# Fitting a nanobody to a RelE/StbE family toxin

A protein surface that mixes greasy side chains with charged and polar ones sets a binder two tasks: to cover the nonpolar groups closely, and to leave the polar ones partnered or in water. The site studied here, on a RelE/StbE family addiction module toxin from Cruoricaptor ignavus, spreads such a mixture over helices, strands and loops. The binder is a 118-residue nanobody. All structures and binding effects described here are computed, not measured.

Target sequence: MAEIEIFWSEIAINQRKDIVKYWNKRNGNSNYSNRLNRLINKKLNTVKLHPKIGTLIENFDARMLHIENFGLVYQLKTNQVRILAFWDQRQDPEKLLEC

Starting binder: QVQLQESGGGLVQAGGSLRLSCAASGYPFSLLVMGWYRQAPGKEREFVAAIGPGGGTAYADSVKGRFTISRDNAKNTVYLQMNSLKPEDTAVYYCAAVSITEEKKKYWGQGTQVTVSS

Predicted structure:
């Protein structure tokens, strides 16, 4: 049986780490980030079973789905799901533009 | 590669309104954070407004209540509605974009002149 592997791009890894760091600092504990990590894992297990569940992004070889208020962009490759981005859709867009 | 083209600039009397447009191409618009900056002569380029892929907005304090940023994903276009214009709003206005899937790369339009006469 072919097994679908999850691969996080360097950008997506850093985005996820920054989100975890932000919430841990804001809350003074890891309760929310631990719950968020569980939700991420649950959603990715669903993607392994149903790789095309995400909405196609027009003119881009990738799909998008949501985990709470977070967007997740992924590509399907042979036996692999590649996570290209993970970001908070409510995040202050001025901060997103600052790079 | 994101390409940005501004339009809608011009000369307007104080108290008037203008609507700027910025068409984006070369990248999926739904993955872009879009914004407007402006630069008056002899000053640094400054933030005006931003809108995220999910529609959240932010504004510089100097334009809150007077300017509105919006996006039309079907037209790959971001807008800046500028009301109650003041002479101090005179500047070249630049469209900017950042992709959430690319590392630290900000794209700029060539700018459109807005001149507010008293």
């Amino acid at each position: 049986m072919a097994e679908i592997e999850i691969f996080w791009s360097e950008i997506a890894i850093n985005q996820r780490k920054d989100i975890v760091k932000y919430w841990n600092k804001r809350n003074g504990n890891s309760n929310y980030s631990n719950r968020l990590n569980r939700l991420i894992n649950k959603k990715l297990n669903t993607v392994k079973l149903h790789p095309k569940i995400g909405t196609l992004i027009e003119n881009f070889d990738a799909r998008m789905l949501h985990i709470e208020n977070f967007g997740l962009v992924y590509q399907l490759k042979t036996n692999q799901v590649r996570i290209l981005a993970f970001w908070d859709q409510r995040q202050d867009p001025e901060k997103l533009l600052e790079c | 590669q994101v390409q940005l083209q501004e339009s809608g600039g011009g000369l307007v009397q104080a108290g008037g309104s203008l609507r700027l447009s910025c068409a984006a191409s070369g990248y999926p618009f739904s993955l872009l954070v879009m914004g407007w900056y402006r630069q008056a002569p002899g000053k640094e380029r400054e933030f005006v407004a931003a809108i995220g892929p999910g529609g959240g907005t932010a504004y510089a304090d100097s334009v809150k209540g007077r300017f509105t940023i919006s996006r039309d994903n079907a037209k790959n276009t971001v807008y800046l509605q500028m009301n109650s214009l003041k002479p101090e709003d005179t500047a070249v206005y630049y469209c900017a974009a950042v992709s959430i899937t690319e590392e630290k790369k900000k794209y700029w339009g060539q700018g459109t002149q807005v001149t507010v006469s008293s």

Numbering runs sequentially along each chain and follows no antibody scheme. At the outset, the binder's CDR1 loop lies against the target's Ile57 and Phe60, CDR1 and CDR2 share its helical Pro93 and Leu97, and CDR3 stretches from its Ile11 and Gln15 across Trp87 to Cys99. Each round edits the binder and is compared with the working design, the best so far.

1. With framework Gly35Asp beside CDR1, Ala50Ser in CDR2 and Lys106Arg in CDR3, predicted affinity falls sharply. Ser50 gives up alanine's contact with the target's Leu97, Asp35 finds no partner, and Arg106 loses lysine's hydrogen bond to the Leu97 backbone. Polar groups may be poor neighbours for this leucine. The starting design stays.

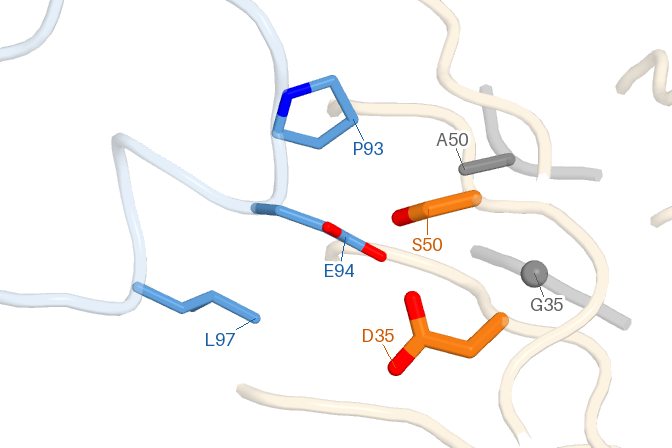
Ala50Ser and Gly35Asp near the target's Pro93, Glu94 and Leu97, with old side chains gray, new ones orange and target residues blue. These views use one predicted model apiece and draw its polar contacts as dashes; a bond that most other predictions lack is treated as absent in the text.

2. For Ala50Leu, Gly56Ser and Ala58Trp, all in CDR2, computed binding is much lower. Leu50 and Trp58 both reach the target's Glu94, and Ser56 hydrogen-bonds to its Gln91 backbone, but the binder's Val33 leaves Pro93 and its Phe47 leaves Glu94. Added bulk seems to displace existing contacts, and the edits are dropped.

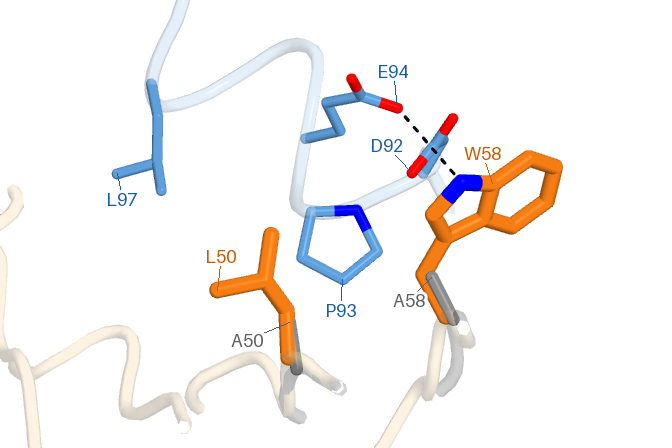
Ala50Leu and Ala58Trp beside the target's Pro93, Glu94 and Leu97.

3. Per the model, Val33Tyr in CDR1, together with Ala58Trp and Lys106Arg, probably lowers affinity. Tyr33 gains the target's Trp87 but loses Leu97, as does the binder's Ala50. Trp58 adds the target's Arg90, while Arg106 touches Leu97 without the former hydrogen bond. A looser grip on Leu97 may be the cost, and nothing is kept.

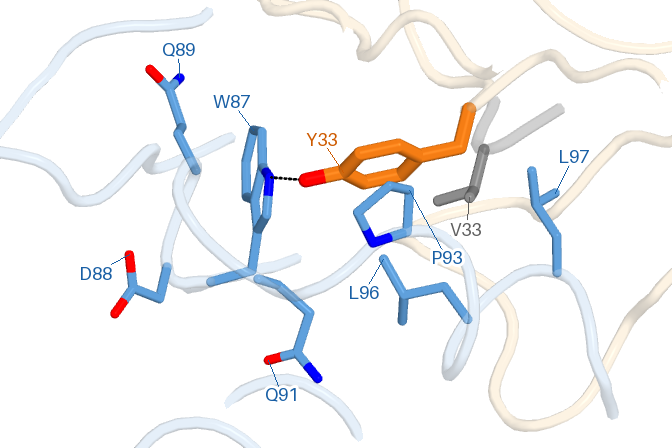
Val33Tyr among the target's Trp87, Pro93, Leu96 and Leu97.

4. Met34Ser in CDR1, Ala50Lys and Val98Ser in CDR3 count as a loss for predicted binding. Lys50 and Ser98 hydrogen-bond to the backbones of the target's Glu94 and Leu96 respectively, but valine's packing against Leu97 and Cys99 disappears. Position 34 remains peripheral. Hydrogen bonds, which must compete with water, apparently fail to repay the lost packing, so the working design stands.

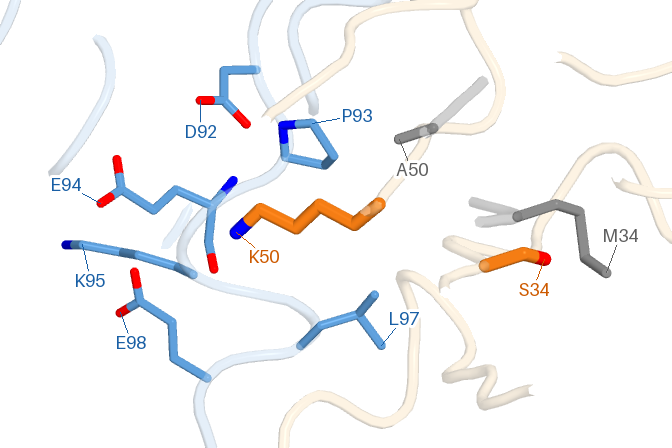
Ala50Lys and Met34Ser near the target's Pro93, Glu94 and Leu97.

5. When Pro28Asp in CDR1, Gly54Ala in CDR2 and Lys105Leu in CDR3 enter the binder, modelled affinity drops steeply. Proline rests against the target's Ile57 and Phe60, whereas aspartate only grazes Asn59, and the binder's Tyr27 also leaves Phe60. Ala54 gains the target's Gln89, and position 105 stays marginal. Uncovering the nonpolar patch is the likely penalty; the edits are discarded.

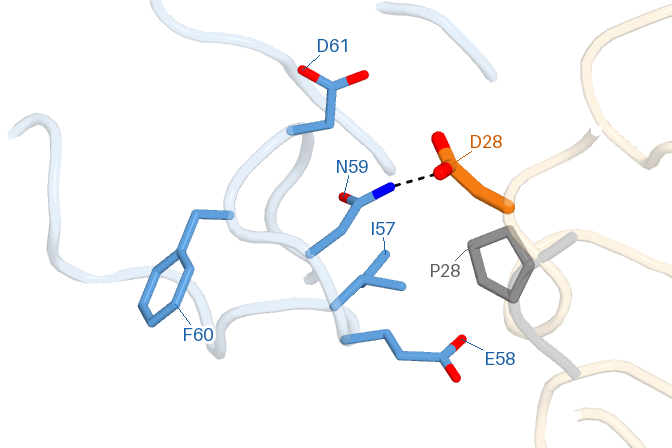
Pro28Asp beside the target's loop from Ile57 to Asp61.

6. For Leu31Tyr in CDR1 and Gly56Asp, predicted binding is far weaker. The complex cannot be placed reliably, so no new contacts can be read. Leu31 normally covers the target's Ile57 and Phe60, where tyrosine may fit badly, but the aspartate could also be responsible. Neither is retained.

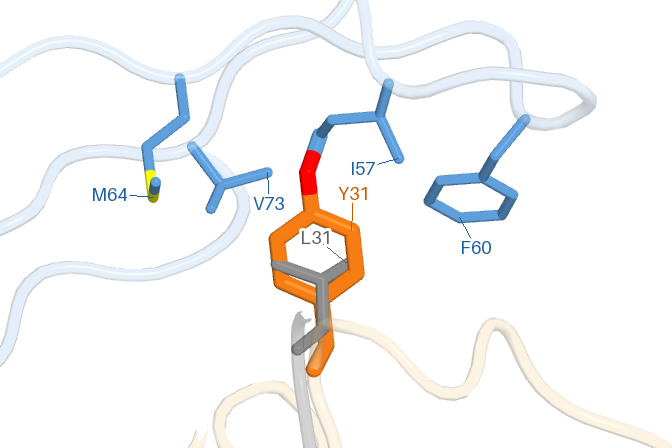
Leu31Tyr with the target's Ile57, Phe60, Met64 and Val73.

7. Per the model, Gly56Arg with Lys106Arg probably raises affinity. Glycine only brushes the target's Pro93, whereas Arg56 lies along Arg90 and Pro93 and hydrogen-bonds to the Arg90 backbone. Arg106 keeps the bond to the Leu97 backbone but loses Cys99. The contacts point to position 56, although the edits are not separated. Both enter the working design.

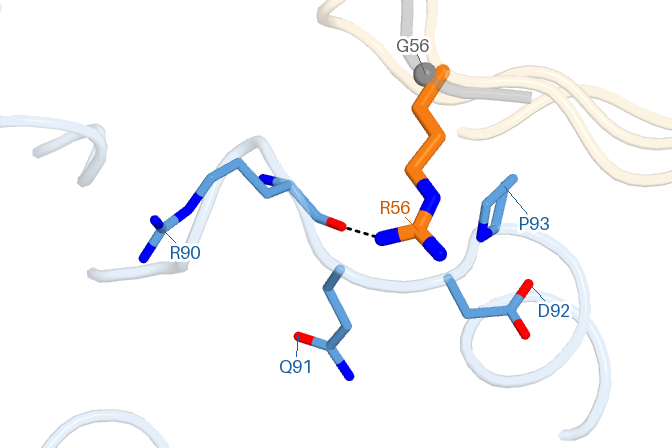
Gly56Arg beside the target's Arg90, Gln91, Asp92 and Pro93.

8. Pro53Ile and Gly54Pro in CDR2, with Lys104Arg in CDR3, count as a gain for predicted binding. Pro53 makes scant contact with the target's Trp87 at this stage; Ile53 nestles against it and adds a hydrogen bond through its own backbone, which, unlike proline's, has an NH to donate. Pro54 meets the target's Gln89, out of glycine's reach, while position 104 still only skims Cys99. All three are carried forward.

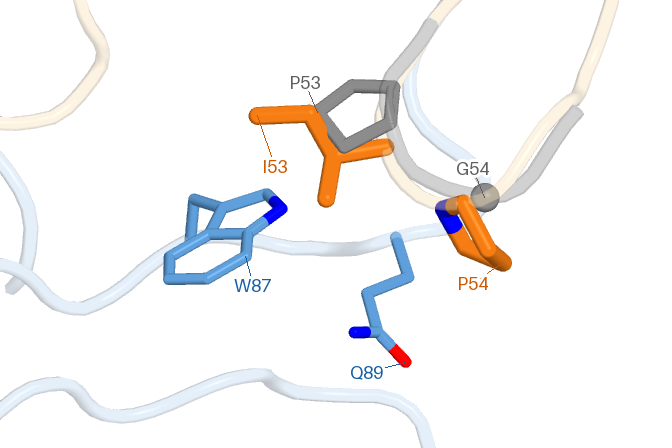
Pro53Ile and Gly54Pro with the target's Trp87 and Gln89.

9. With Leu31Phe, Ala50Val and the CDR3 edit Glu102Tyr, computed affinity falls heavily. Phe31 extends to the target's Val73 and Val50 to Glu94, while position 102 stays at the edge of Ile11. However, the binder's Tyr27, Pro28 and Val33 lose Phe60, Ile57 and Pro93 respectively. Larger side chains seem to unseat their neighbours, and the set is rejected.

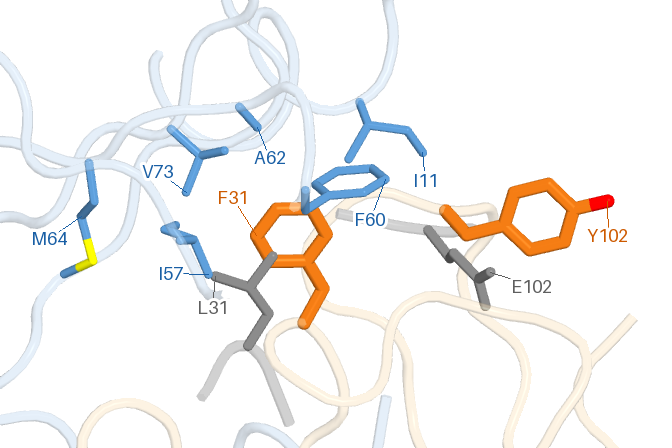
Leu31Phe and Glu102Tyr with the target's Ile11, Ile57, Phe60 and Val73.

10. For Tyr27Leu in CDR1, Ala58Ser and Thr101Val in CDR3, predicted binding is about steady. Leu27 gives up the target's Phe60, Ser58 keeps Pro93 and hydrogen-bonds to Asp92, and Val101 turns threonine's glancing contact with Leu84 into firm packing. Gains and losses may cancel, or each may be small. The working design is unchanged.

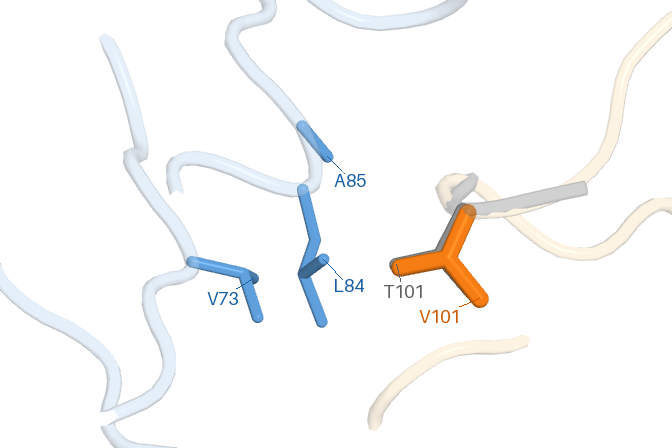
Thr101Val facing the target's Val73, Leu84 and Ala85.

11. Per the model, Pro28Lys with the CDR3 edits Ile100Trp and Arg106Phe probably cuts affinity severely. No dependable binding geometry emerges. The edits replace a proline on the target's Ile57 and Phe60, an isoleucine against Ala85 and Trp87, and a hydrogen-bond donor to Leu97. Any of these could matter, and none is kept.

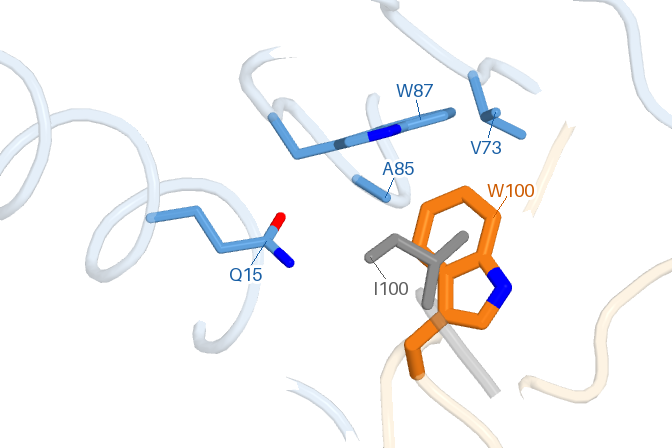
Ile100Trp with the target's Gln15, Val73, Ala85 and Trp87.

12. Tyr27Asn, Thr57Glu in CDR2 and Ala96Arg at the base of CDR3 amount to a setback for predicted binding. Asn27 leaves the target's Phe60, and the binder's Glu57 stays peripheral. Arg96 gains a hydrogen bond to the target's Leu97 backbone, but Arg106 loses its own, suggesting a mere exchange. The binder's Pro28 also loses the target's Ile57, and its Glu103 sits near the like-charged Glu10 of the target. The edits are dropped.

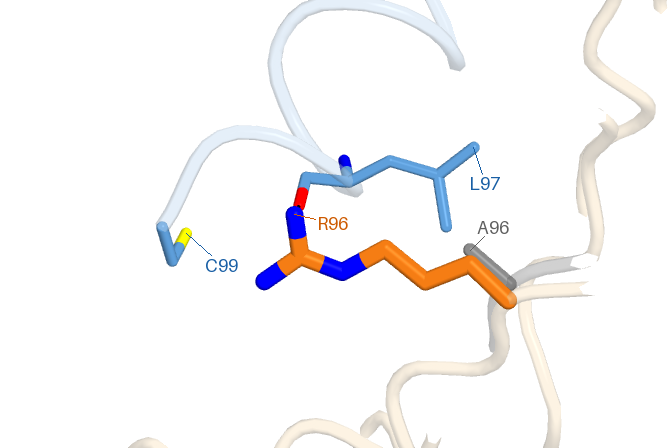
Ala96Arg beside the target's Leu97 and Cys99.

13. When Ala50Phe, Thr57Ala and Ile100Leu are introduced, modelled affinity declines sharply. Phe50 touches the same target residues as alanine, but the binder's Val33 again loses Pro93. Ala57 has no lasting contact. Leu100 keeps the backbone hydrogen bond to the target's Gln15 and the contact with Trp87, but loses Ala85. Shape may matter here as much as hydrophobicity; the working design stands.

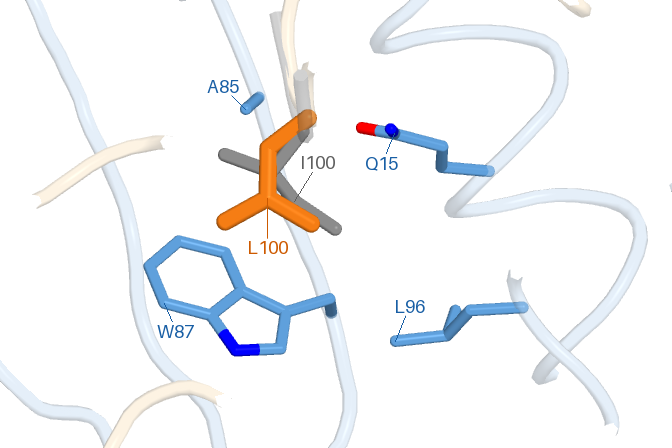
Ile100Leu with the target's Gln15, Ala85, Trp87 and Leu96.

14. For Ser30Ala in CDR1, Ile100Thr and Thr101Ala, computed binding is much lower. Thr100 likewise holds the target's Gln15 and Trp87 but loses Ala85, while both new alanines make only faint contact. The binder's Pro28 and Leu31 leave the target's Ile57, and Tyr27 leaves Phe60. Smaller CDR3 side chains may let the binder shift, and these edits too are discarded.

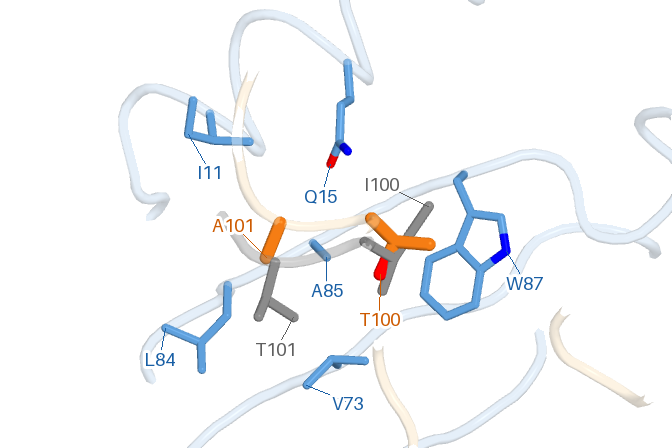
Ile100Thr and Thr101Ala near the target's Gln15, Leu84, Ala85 and Trp87.

15. Per the model, Leu31Lys, Ile53Arg and the CDR3 edit Glu103Tyr probably weaken binding greatly. The binder's placement becomes uncertain. Charges replace nonpolar groups that covered the target's Ile57, Phe60 and Trp87, a plausible cause, though replacing Glu103 against Ile11 may contribute. The working design remains.

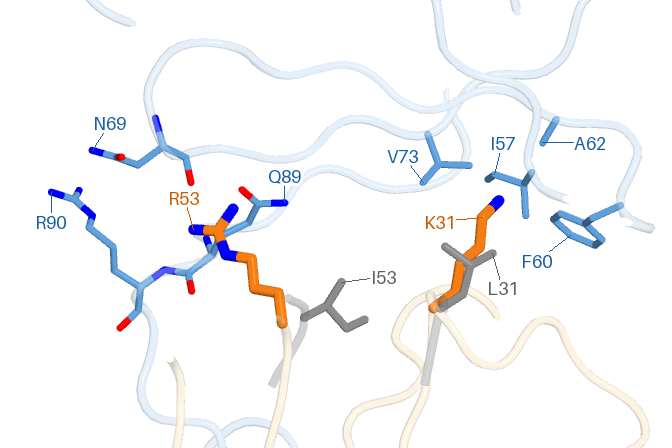
Ile53Arg and Leu31Lys, laid onto the earlier design's pose, with the target's Ile57, Phe60, Gln89 and Arg90.

16. Gly52Ser in CDR2, Arg56Tyr and Thr101Leu count as an improvement in predicted binding. Ser52 firms up glycine's slight contact with the target's Pro93. Tyr56 trades arginine's hydrogen bond and Pro93 contact for packing along Gln89 and Arg90. Leu101 settles among the target's Phe60, Val73 and Leu84, a nonpolar cluster that threonine hardly engages, while the binder's Tyr27 releases Phe60. Closer filling probably helps, though no edit is isolated, and all are kept.

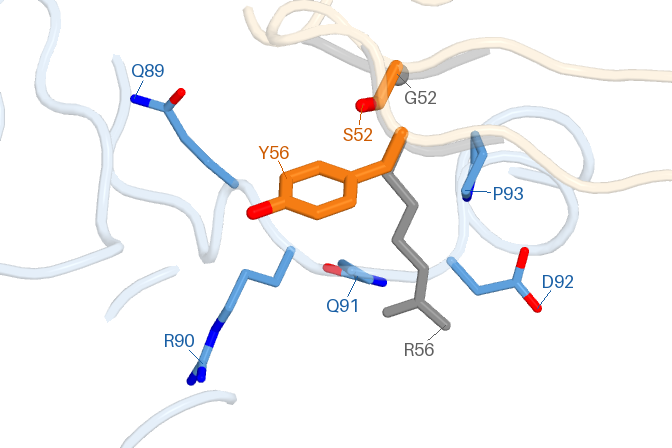
Arg56Tyr and Gly52Ser beside the target's Gln89, Arg90 and Pro93.

The design from round 16 is the best overall, with a confidently modelled interface and far better predicted binding than the start. It carries Gly52Ser, Pro53Ile, Gly54Pro, Gly56Tyr, Thr101Leu, Lys104Arg and Lys106Arg.

Final binder: QVQLQESGGGLVQAGGSLRLSCAASGYPFSLLVMGWYRQAPGKEREFVAAISIPGYTAYADSVKGRFTISRDNAKNTVYLQMNSLKPEDTAVYYCAAVSILEERKRYWGQGTQVTVSS

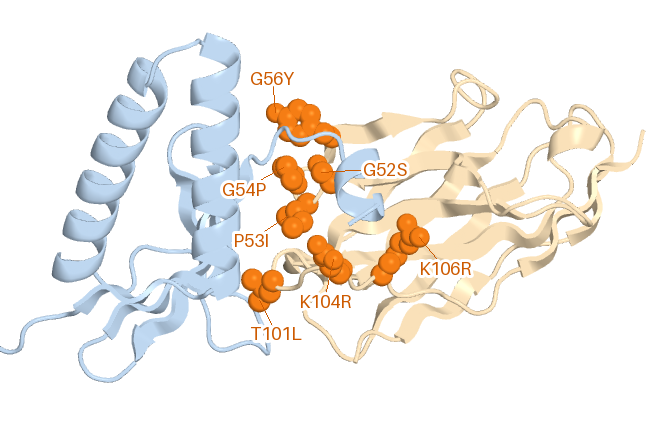
The final complex, with the target pale blue, the binder pale orange and side chains that differ from the start as orange spheres.

The predictions favor closely fitted nonpolar contact with this target. The binder's Pro28 and Leu31 cover the target's Ile57 and Phe60, while compact Val33, Ala50 and Val98 surround its Leu97. The binder's Ile53 and Ile100 meet the target's Trp87, with hydrogen bonds from the Ile100 backbone to the target's Gln15 and from Arg106 to its Leu97 backbone. Room for larger side chains appears at binder positions 54 and 56, where proline and tyrosine lie along the target's Gln89 and Arg90, and at 101, where leucine reaches its strands.

The predictions disfavor charges at binder positions 28, 31 and 53, aromatic bulk at 31 and 33, and replacement of Ala50 or Ile100, although every such edit comes in company with others. Above all, they favor new contacts that leave the main nonpolar patches covered over hydrogen bonds or bulk gained at their expense.